# Fitting a minibinder to an ArsR family regulator

The target is an ArsR family DNA-binding transcriptional regulator from Bacillota, possibly a single domain of it. The site is a mostly helical surface, with nonpolar side chains bordered by polar and charged ones. The binder is a 63-residue, four-helix miniprotein.

Target sequence: MRNLNDMTEYIEKAELLKTVAHPVRLCIVQGLMEQGECNVNHMQSCLHIPQSTISQHLAKMRSGGVLKCRREGVEVYYQVANEVICQVVRALFSKSGGA

Starting binder: SMSPREWVSNPEAQRLAREADRAADRGDFPRALESLFRIAALRNGLSDDEAIRKARELLRRLS

The predicted pose of the binder on its target:
């Protein structure tokens, strides 16, 4: 990673990591990878965190390109939209022994 | 290891999150990745050394 293109990729990946570098955000991403997609009510029931706090984290991750959402009626569903993040989060919670 | 509720409010996890933010602001992907693994290690009961080792392995895969 020693040229301009390599530095651009590092900067982009670092911004993605910043976007998920929080226990709440990691929990949300992990849960979405398991479920495929979720709405906010489901996340709140699983995490037991105020809805306003969950919404702040979702907004940050959507703005940062980690999540995307779709509307279905009055509900908004989120899903993970970045494969690098999937790889990172999968590695964070893999069993020890790292095969 | 700690429960998810302990983890989401843990002061050390929040400090590491701020460290990851600062590393990302510098474009320092390896340091940001290291901080992220250390956050996860608090949840999983892993040492800092184990977290750093896992972070370096993933960095090689993403390179």
């Amino acid at each position: 990673m020693r040229n301009l293109n390599d530095m651009t990729e590092y900067i982009e990946k670092a911004e993605l990591l910043k976007t998920v570098a929080h226990p709440v955000r990691l929990c949300i991403v992990q849960g979405l990878m398991e479920q495929g997609e979720c709405n906010v009510n489901h996340m709140q029931s699983c995490l037991h965190i105020p809805q306003s706090t969950i919404s702040q984290h979702l907004a940050k991750m959507r703005s940062g390109g980690v999540l995307k959402c779709r509307r279905e009626g009055v509900e908004v569903y989120y899903q993970v939209a970045n494969e690098v993040i999937c790889q990172v989060v999968r590695a964070l919670f893999s069993k020890s022994g790292g095969a | 290891s700690m429960s998810p509720r302990e983890w989401v409010s843990n002061p050390e996890a929040q400090r590491l999150a701020r460290e990851a933010d600062r590393a990302a602001d510098r474009g320092d992907f390896p340091r940001a990745l290291e901080s992220l693994f250390r956050i996860a290690a608090l949840r999983n009961g892993l040492s800092d050394d184990e977290a750093i080792r896992k972070a370096r392995e993933l960095l090689r895969r993403l390179s």

All structures and binding effects described here are computed, and none is measured.

At the outset, binder helix 1 lies near the target's P23 and C27, and helix 2 forms a salt bridge from D25 to the target's K18. Helix 3 runs from the target's Y10 to L92 and F93, while helix 4 meets its V88 and A91. Each candidate is made from, and compared with, the incumbent, the best design so far.

## Around the target's F93

With N44R, in binder helix 3, the predicted interaction with the target is essentially unaffected. The asparagine hydrogen-bonds to the backbone of the target's L92. Arginine keeps that bond, reaches the S94 backbone and lies against F93. The added contacts bring no clear benefit, perhaps because ordering a long, flexible side chain has its own cost. N44 stays.

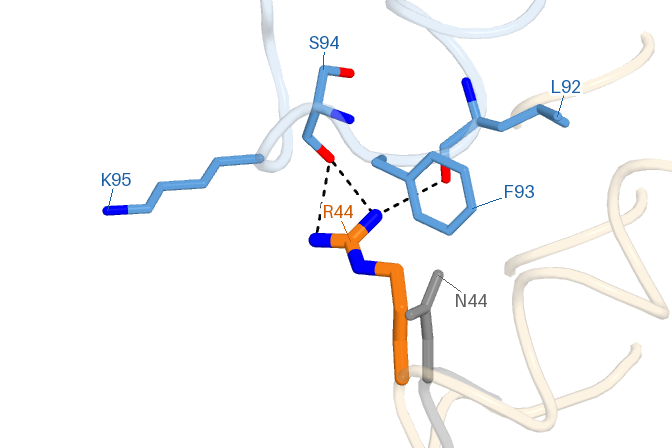
N44R beside the target's L92, F93, S94 and K95, with the old side chain gray, the new one orange and target residues blue. These views use one predicted model apiece and draw its polar contacts as dashes; the text counts only contacts that most of the models share.

The next candidate carries W7F in helix 1, and its predicted binding is enhanced. Tryptophan touches the target's P23, L26, C27 and F93, whereas phenylalanine keeps only P23 and C27. Binder R43 now covers F93, and binder R5 loses its hydrogen bond to the target's H48. The smaller ring may let the helices settle more comfortably while still supplying a nonpolar face. W7F becomes the incumbent.

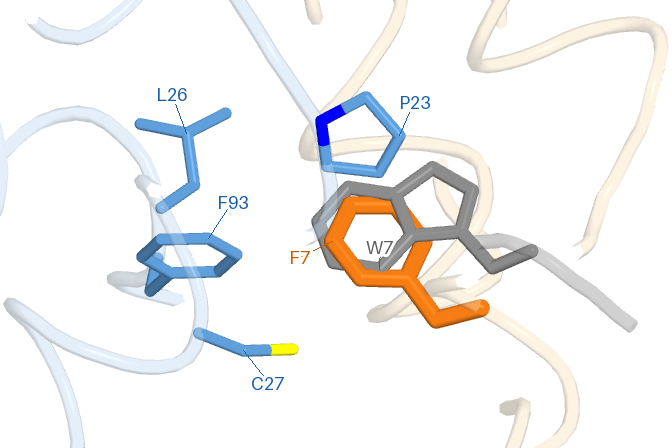
W7F with the target's P23, L26, C27 and F93.

## The target's C-terminal backbone and P23

For K54F, in helix 4, the predicted outcome is a large loss of affinity. The lysine hydrogen-bonds to the backbone of the target's A91 and S94, where a helix ends and carbonyls are typically available to a donor. Phenylalanine cannot donate such bonds and finds no stable partner. Binder L58 also leaves the target's A91, and binder P30 leaves Y10. The incumbent keeps its lysine.

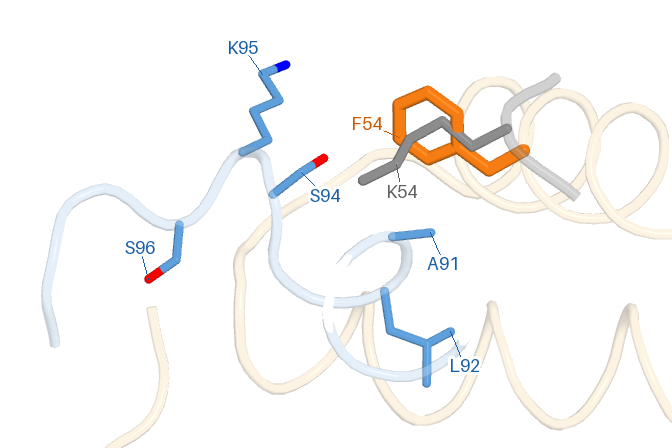
K54F with the target's A91, L92, S94, K95 and S96.

The modelled interaction benefits from Q14H, in helix 2. Glutamine only grazes the target's P23, while histidine rests against it. Flat rings often pair well with proline, which is a plausible reason for the gain. Binder F7 and L36 also pick up the target's L26 and V20, respectively. H14 joins F7 in the incumbent.

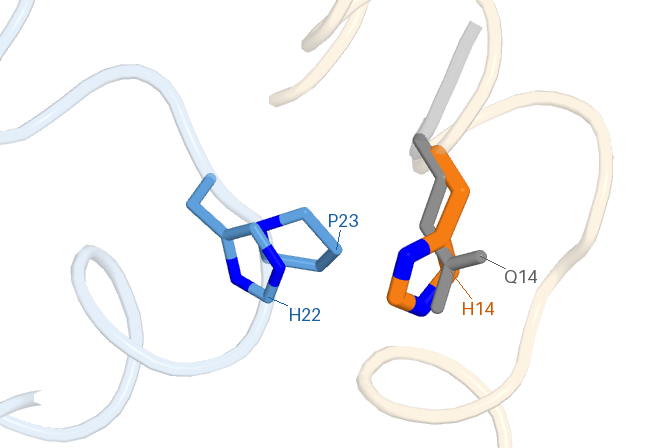
Q14H next to the target's H22 and P23.

With K54L, predicted binding is diminished. In this incumbent the lysine bonds to the backbone of the target's A91, L92 and S94; leucine makes no lasting contact, and binder L58 comes away from the target's V88. An aromatic and an aliphatic replacement have now both fared worse, which points to the amino group as the useful feature. K54 remains.

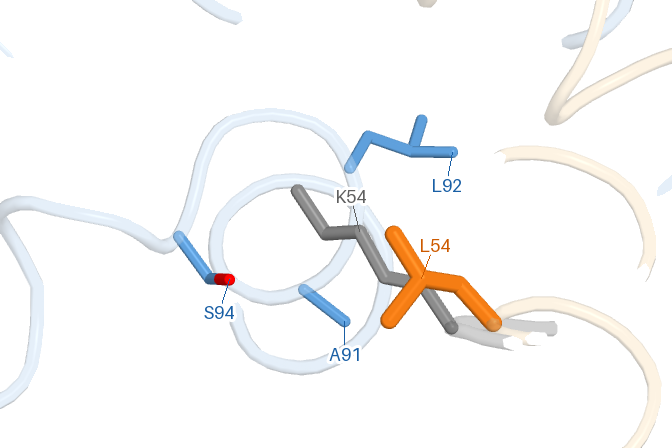
K54L with the target's A91, L92 and S94.

## The edges of the interface

For L62I, at the end of helix 4, the prediction is no real change in affinity. A hydrogen bond from the binder's backbone to the target's K13 gives way to side-chain packing against its I11. Binder V8 and A17 gain the target's L47 and H22, while binder L58 loses V88. These exchanges appear to cancel, and the incumbent stands.

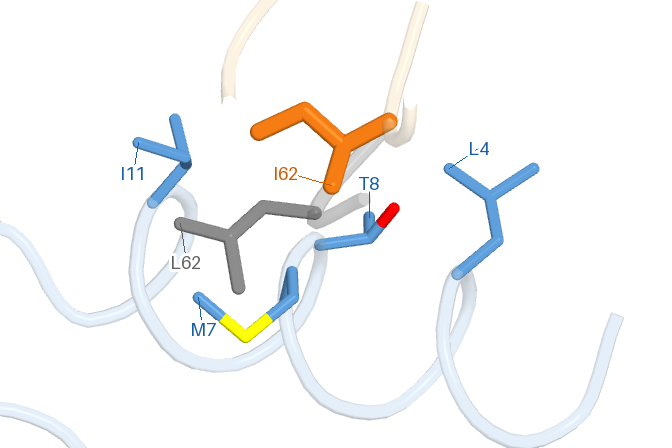
L62I with the target's L4, M7, T8 and I11, the old binder superimposed on the new pose.

The computed interaction is likewise unaffected by R5K, in helix 1. Arginine lies against the target's H48, and lysine merely brushes L47. The H48 contact therefore seems to contribute little. The substitution is not kept.

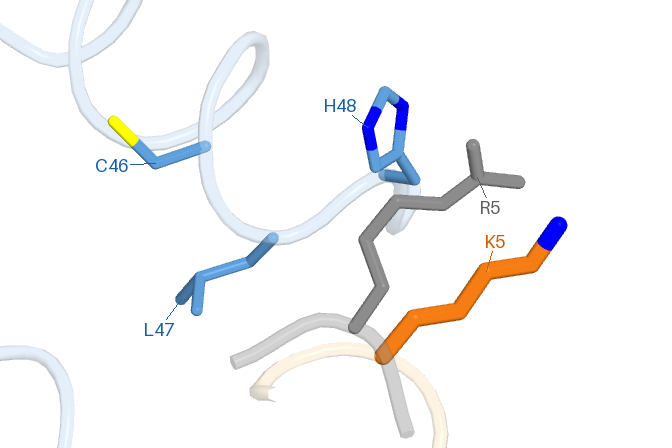
R5K near the target's C46, L47 and H48.

In the R5K+R43E candidate, predicted binding is roughly preserved. K5 has no persistent partner, while E43 lies on the target's F93 as the arginine does, suggesting that this contact needs no particular charge. Binder D21 gains a salt bridge to the target's K18 and binder N44 meets K95, but binder F7 and L36 both lose the target's L26. Neither substitution is carried forward.

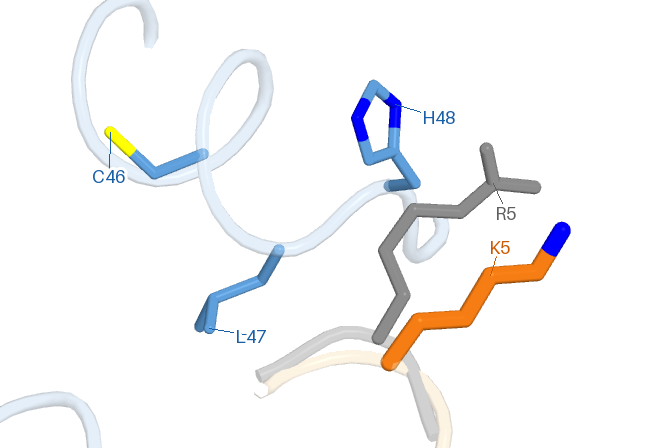
R5K, from the R5K+R43E candidate, near the target's C46, L47 and H48.

## The nonpolar surface from V20 to C27

For V8E+A13R, the predicted outcome is a large loss of affinity, and the complex can no longer be modelled with confidence. In the incumbent, V8 of helix 1 sits on the target's V24 and C27, and A13 of helix 2 sits on P23. Both substitutions put a larger, charged group against nonpolar surface. Either could be responsible, and both are dropped.

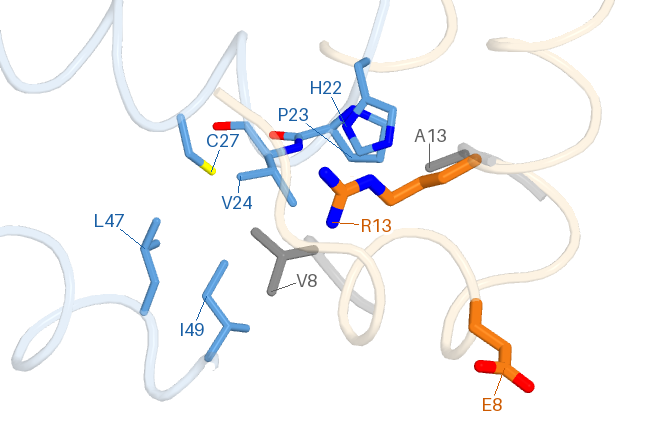
V8E+A13R superimposed on the earlier pose, with the target's H22, P23, V24, C27, L47 and I49.

The modelled interaction suffers with L36N, in helix 3. Leucine spans the target's V20, A21, L26 and L92, whereas asparagine keeps only A21 and L92. Binder K54 also loses its bond to the target's A91 backbone. An amide is probably a poor occupant here, since it must shed water and fills the space less well. L36 is retained.

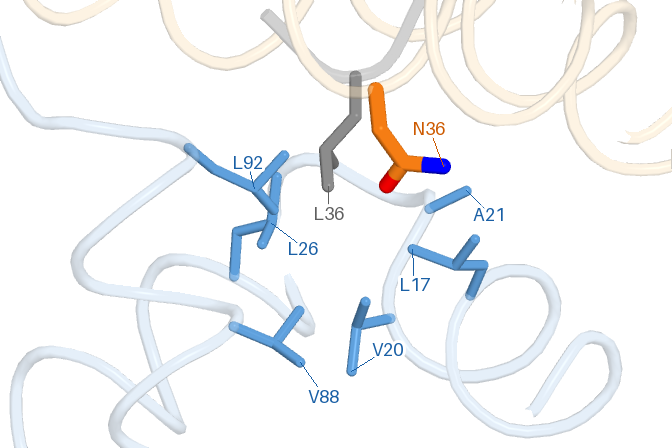
L36N among the target's L17, V20, A21, L26, V88 and L92.

With F7R+L58V, predicted binding is greatly diminished, and no reliable arrangement of the complex emerges. The incumbent's F7 covers the target's P23, L26 and C27, and its L58 covers V88 and A91. A charge at the first patch and a shorter side chain at the second could each do harm, but this candidate cannot separate them. The incumbent is unchanged.

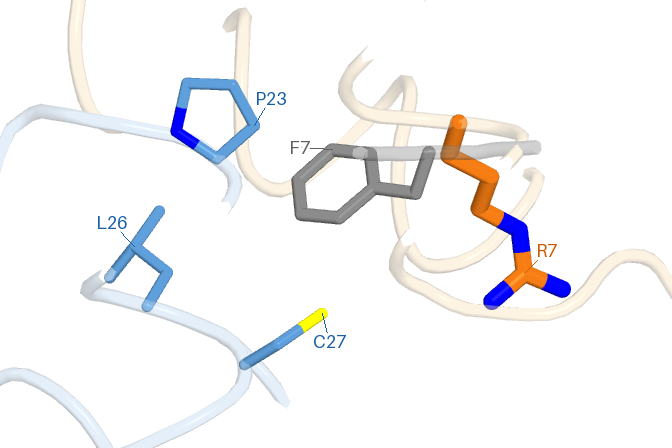
F7R from the F7R+L58V candidate, superimposed on the earlier pose, with the target's P23, L26 and C27.

## Along binder helices 2 and 4

For R61M, in helix 4, the prediction is about the same affinity. Arginine only skims the target's A91, and methionine holds no consistent contact, although binder A17 now meets the target's H22. Position 61 looks peripheral, and R61 stays.

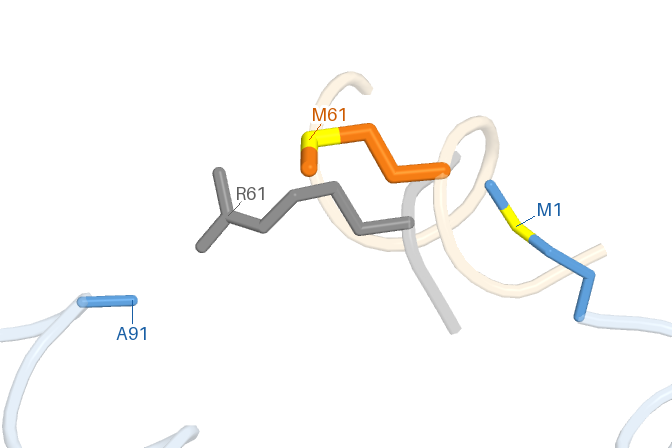
R61M with the target's M1 and A91.

The predicted interaction benefits from A24I+L59F. In helix 2, alanine touches only the target's K18, while isoleucine also reaches A14 and L17. Position 59, in helix 4, makes no sustained target contact as either residue. Binder N44 gains the target's K95, while binder F7, F29 and L36 lose L26, K13 and V20, respectively. Fuller packing by I24 is the visible explanation, but F59 could act through the binder's own fold, so the credit belongs to the pair. Both enter the incumbent.

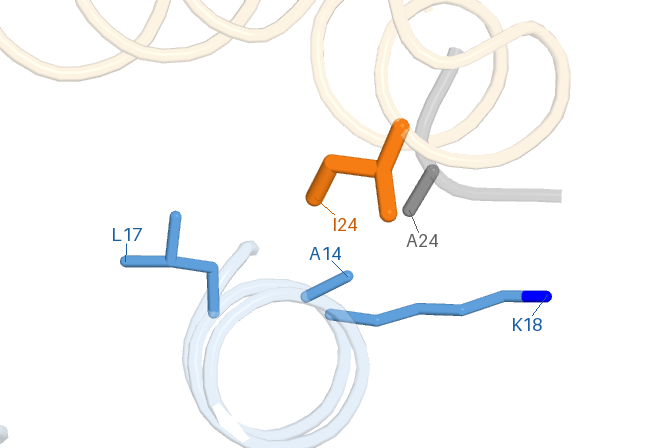
A24I against the target's A14, L17 and K18.

With A13M, predicted binding is sharply diminished, and the binder's placement becomes uncertain. The alanine sits directly against the target's P23. Methionine is also nonpolar and is the only substitution here, so the likely problem is size: there seems to be little room beyond a methyl group. A13 is kept.

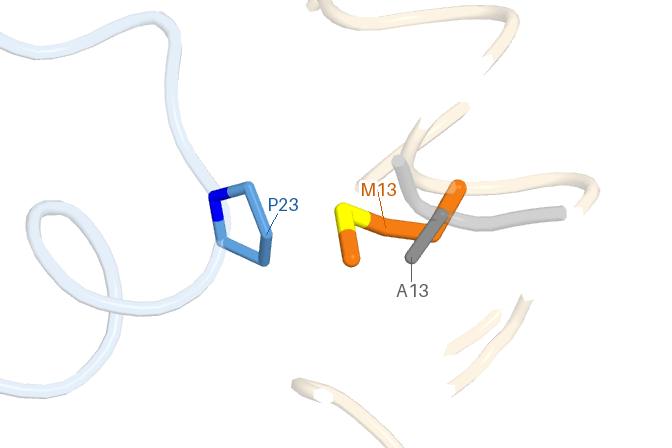
A13M beside the target's P23.

For A13E+A17M, the predicted outcome is a large loss of affinity, again without a trustworthy model of the complex. The incumbent's A13 rests on the target's P23, and its A17 lightly touches A21, H22 and P23. Every candidate enlarging position 13 has now fared badly, whether the new residue is positive, neutral or negative, which fits a steric limit. The effect of A17M alone remains unknown, and both alanines stay.

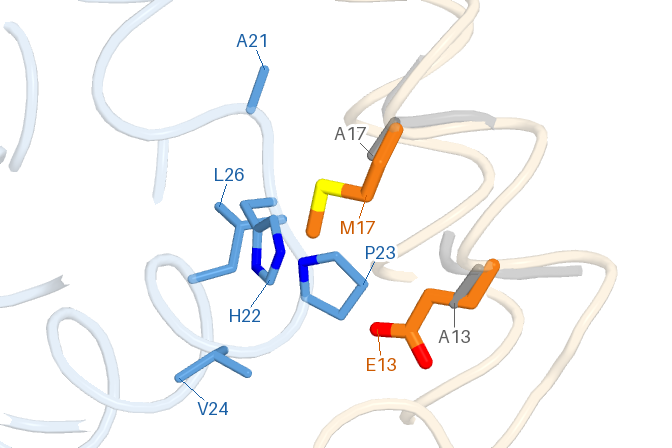
A13E+A17M superimposed on the earlier pose, with the target's A21, H22, P23, V24 and L26.

The computed interaction is essentially unaffected by S63T, at the binder's C terminus. Neither serine nor threonine engages the target consistently, and the loss of binder N44's contact with the target's K95 has no evident cost. The incumbent stands.

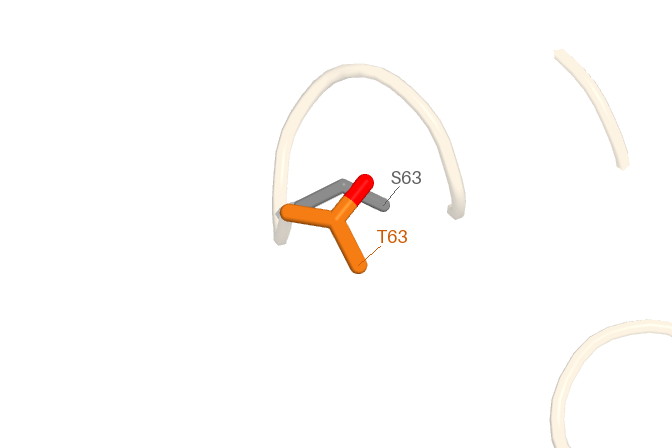
S63T, with no target residue close enough to be drawn.

## What the target wants

The best design carries W7F+Q14H+A24I+L59F. It is predicted to bind far better than the starting binder, and its interface is modelled with confidence.

Final binder: SMSPREFVSNPEAHRLAREADRAIDRGDFPRALESLFRIAALRNGLSDDEAIRKARELFRRLS

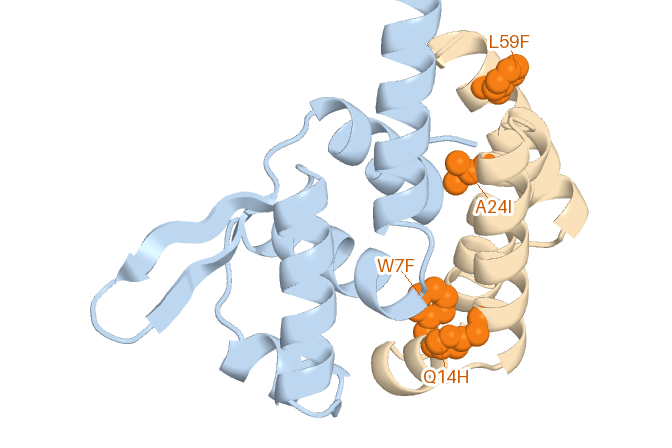
The final complex, with the target pale blue, the binder pale orange and side chains that differ from the start as orange spheres.

The predictions favor a close fit around the target's P23: phenylalanine over tryptophan at binder position 7, histidine at 14 and a small alanine at 13. They also favor leucine at 36, against the target's A21 and L92, and lysine at 54, donating hydrogen bonds to the backbone of A91 and S94. Isoleucine at 24, on the target's A14, L17 and K18, is favored in combination with F59.

Binder V8, F29, F37, A40 and L58 supply further nonpolar packing, and D25 pairs with the target's K18, though none of these is tested on its own. Positions 5, 43, 44 and 61 to 63 tolerate the substitutions tried without predicted gain.

The predictions argue against bulk at position 13, a polar residue at 36 and a nonpolar one at 54. Charges at 7 and 8 are also suspect, although that evidence comes only from paired substitutions.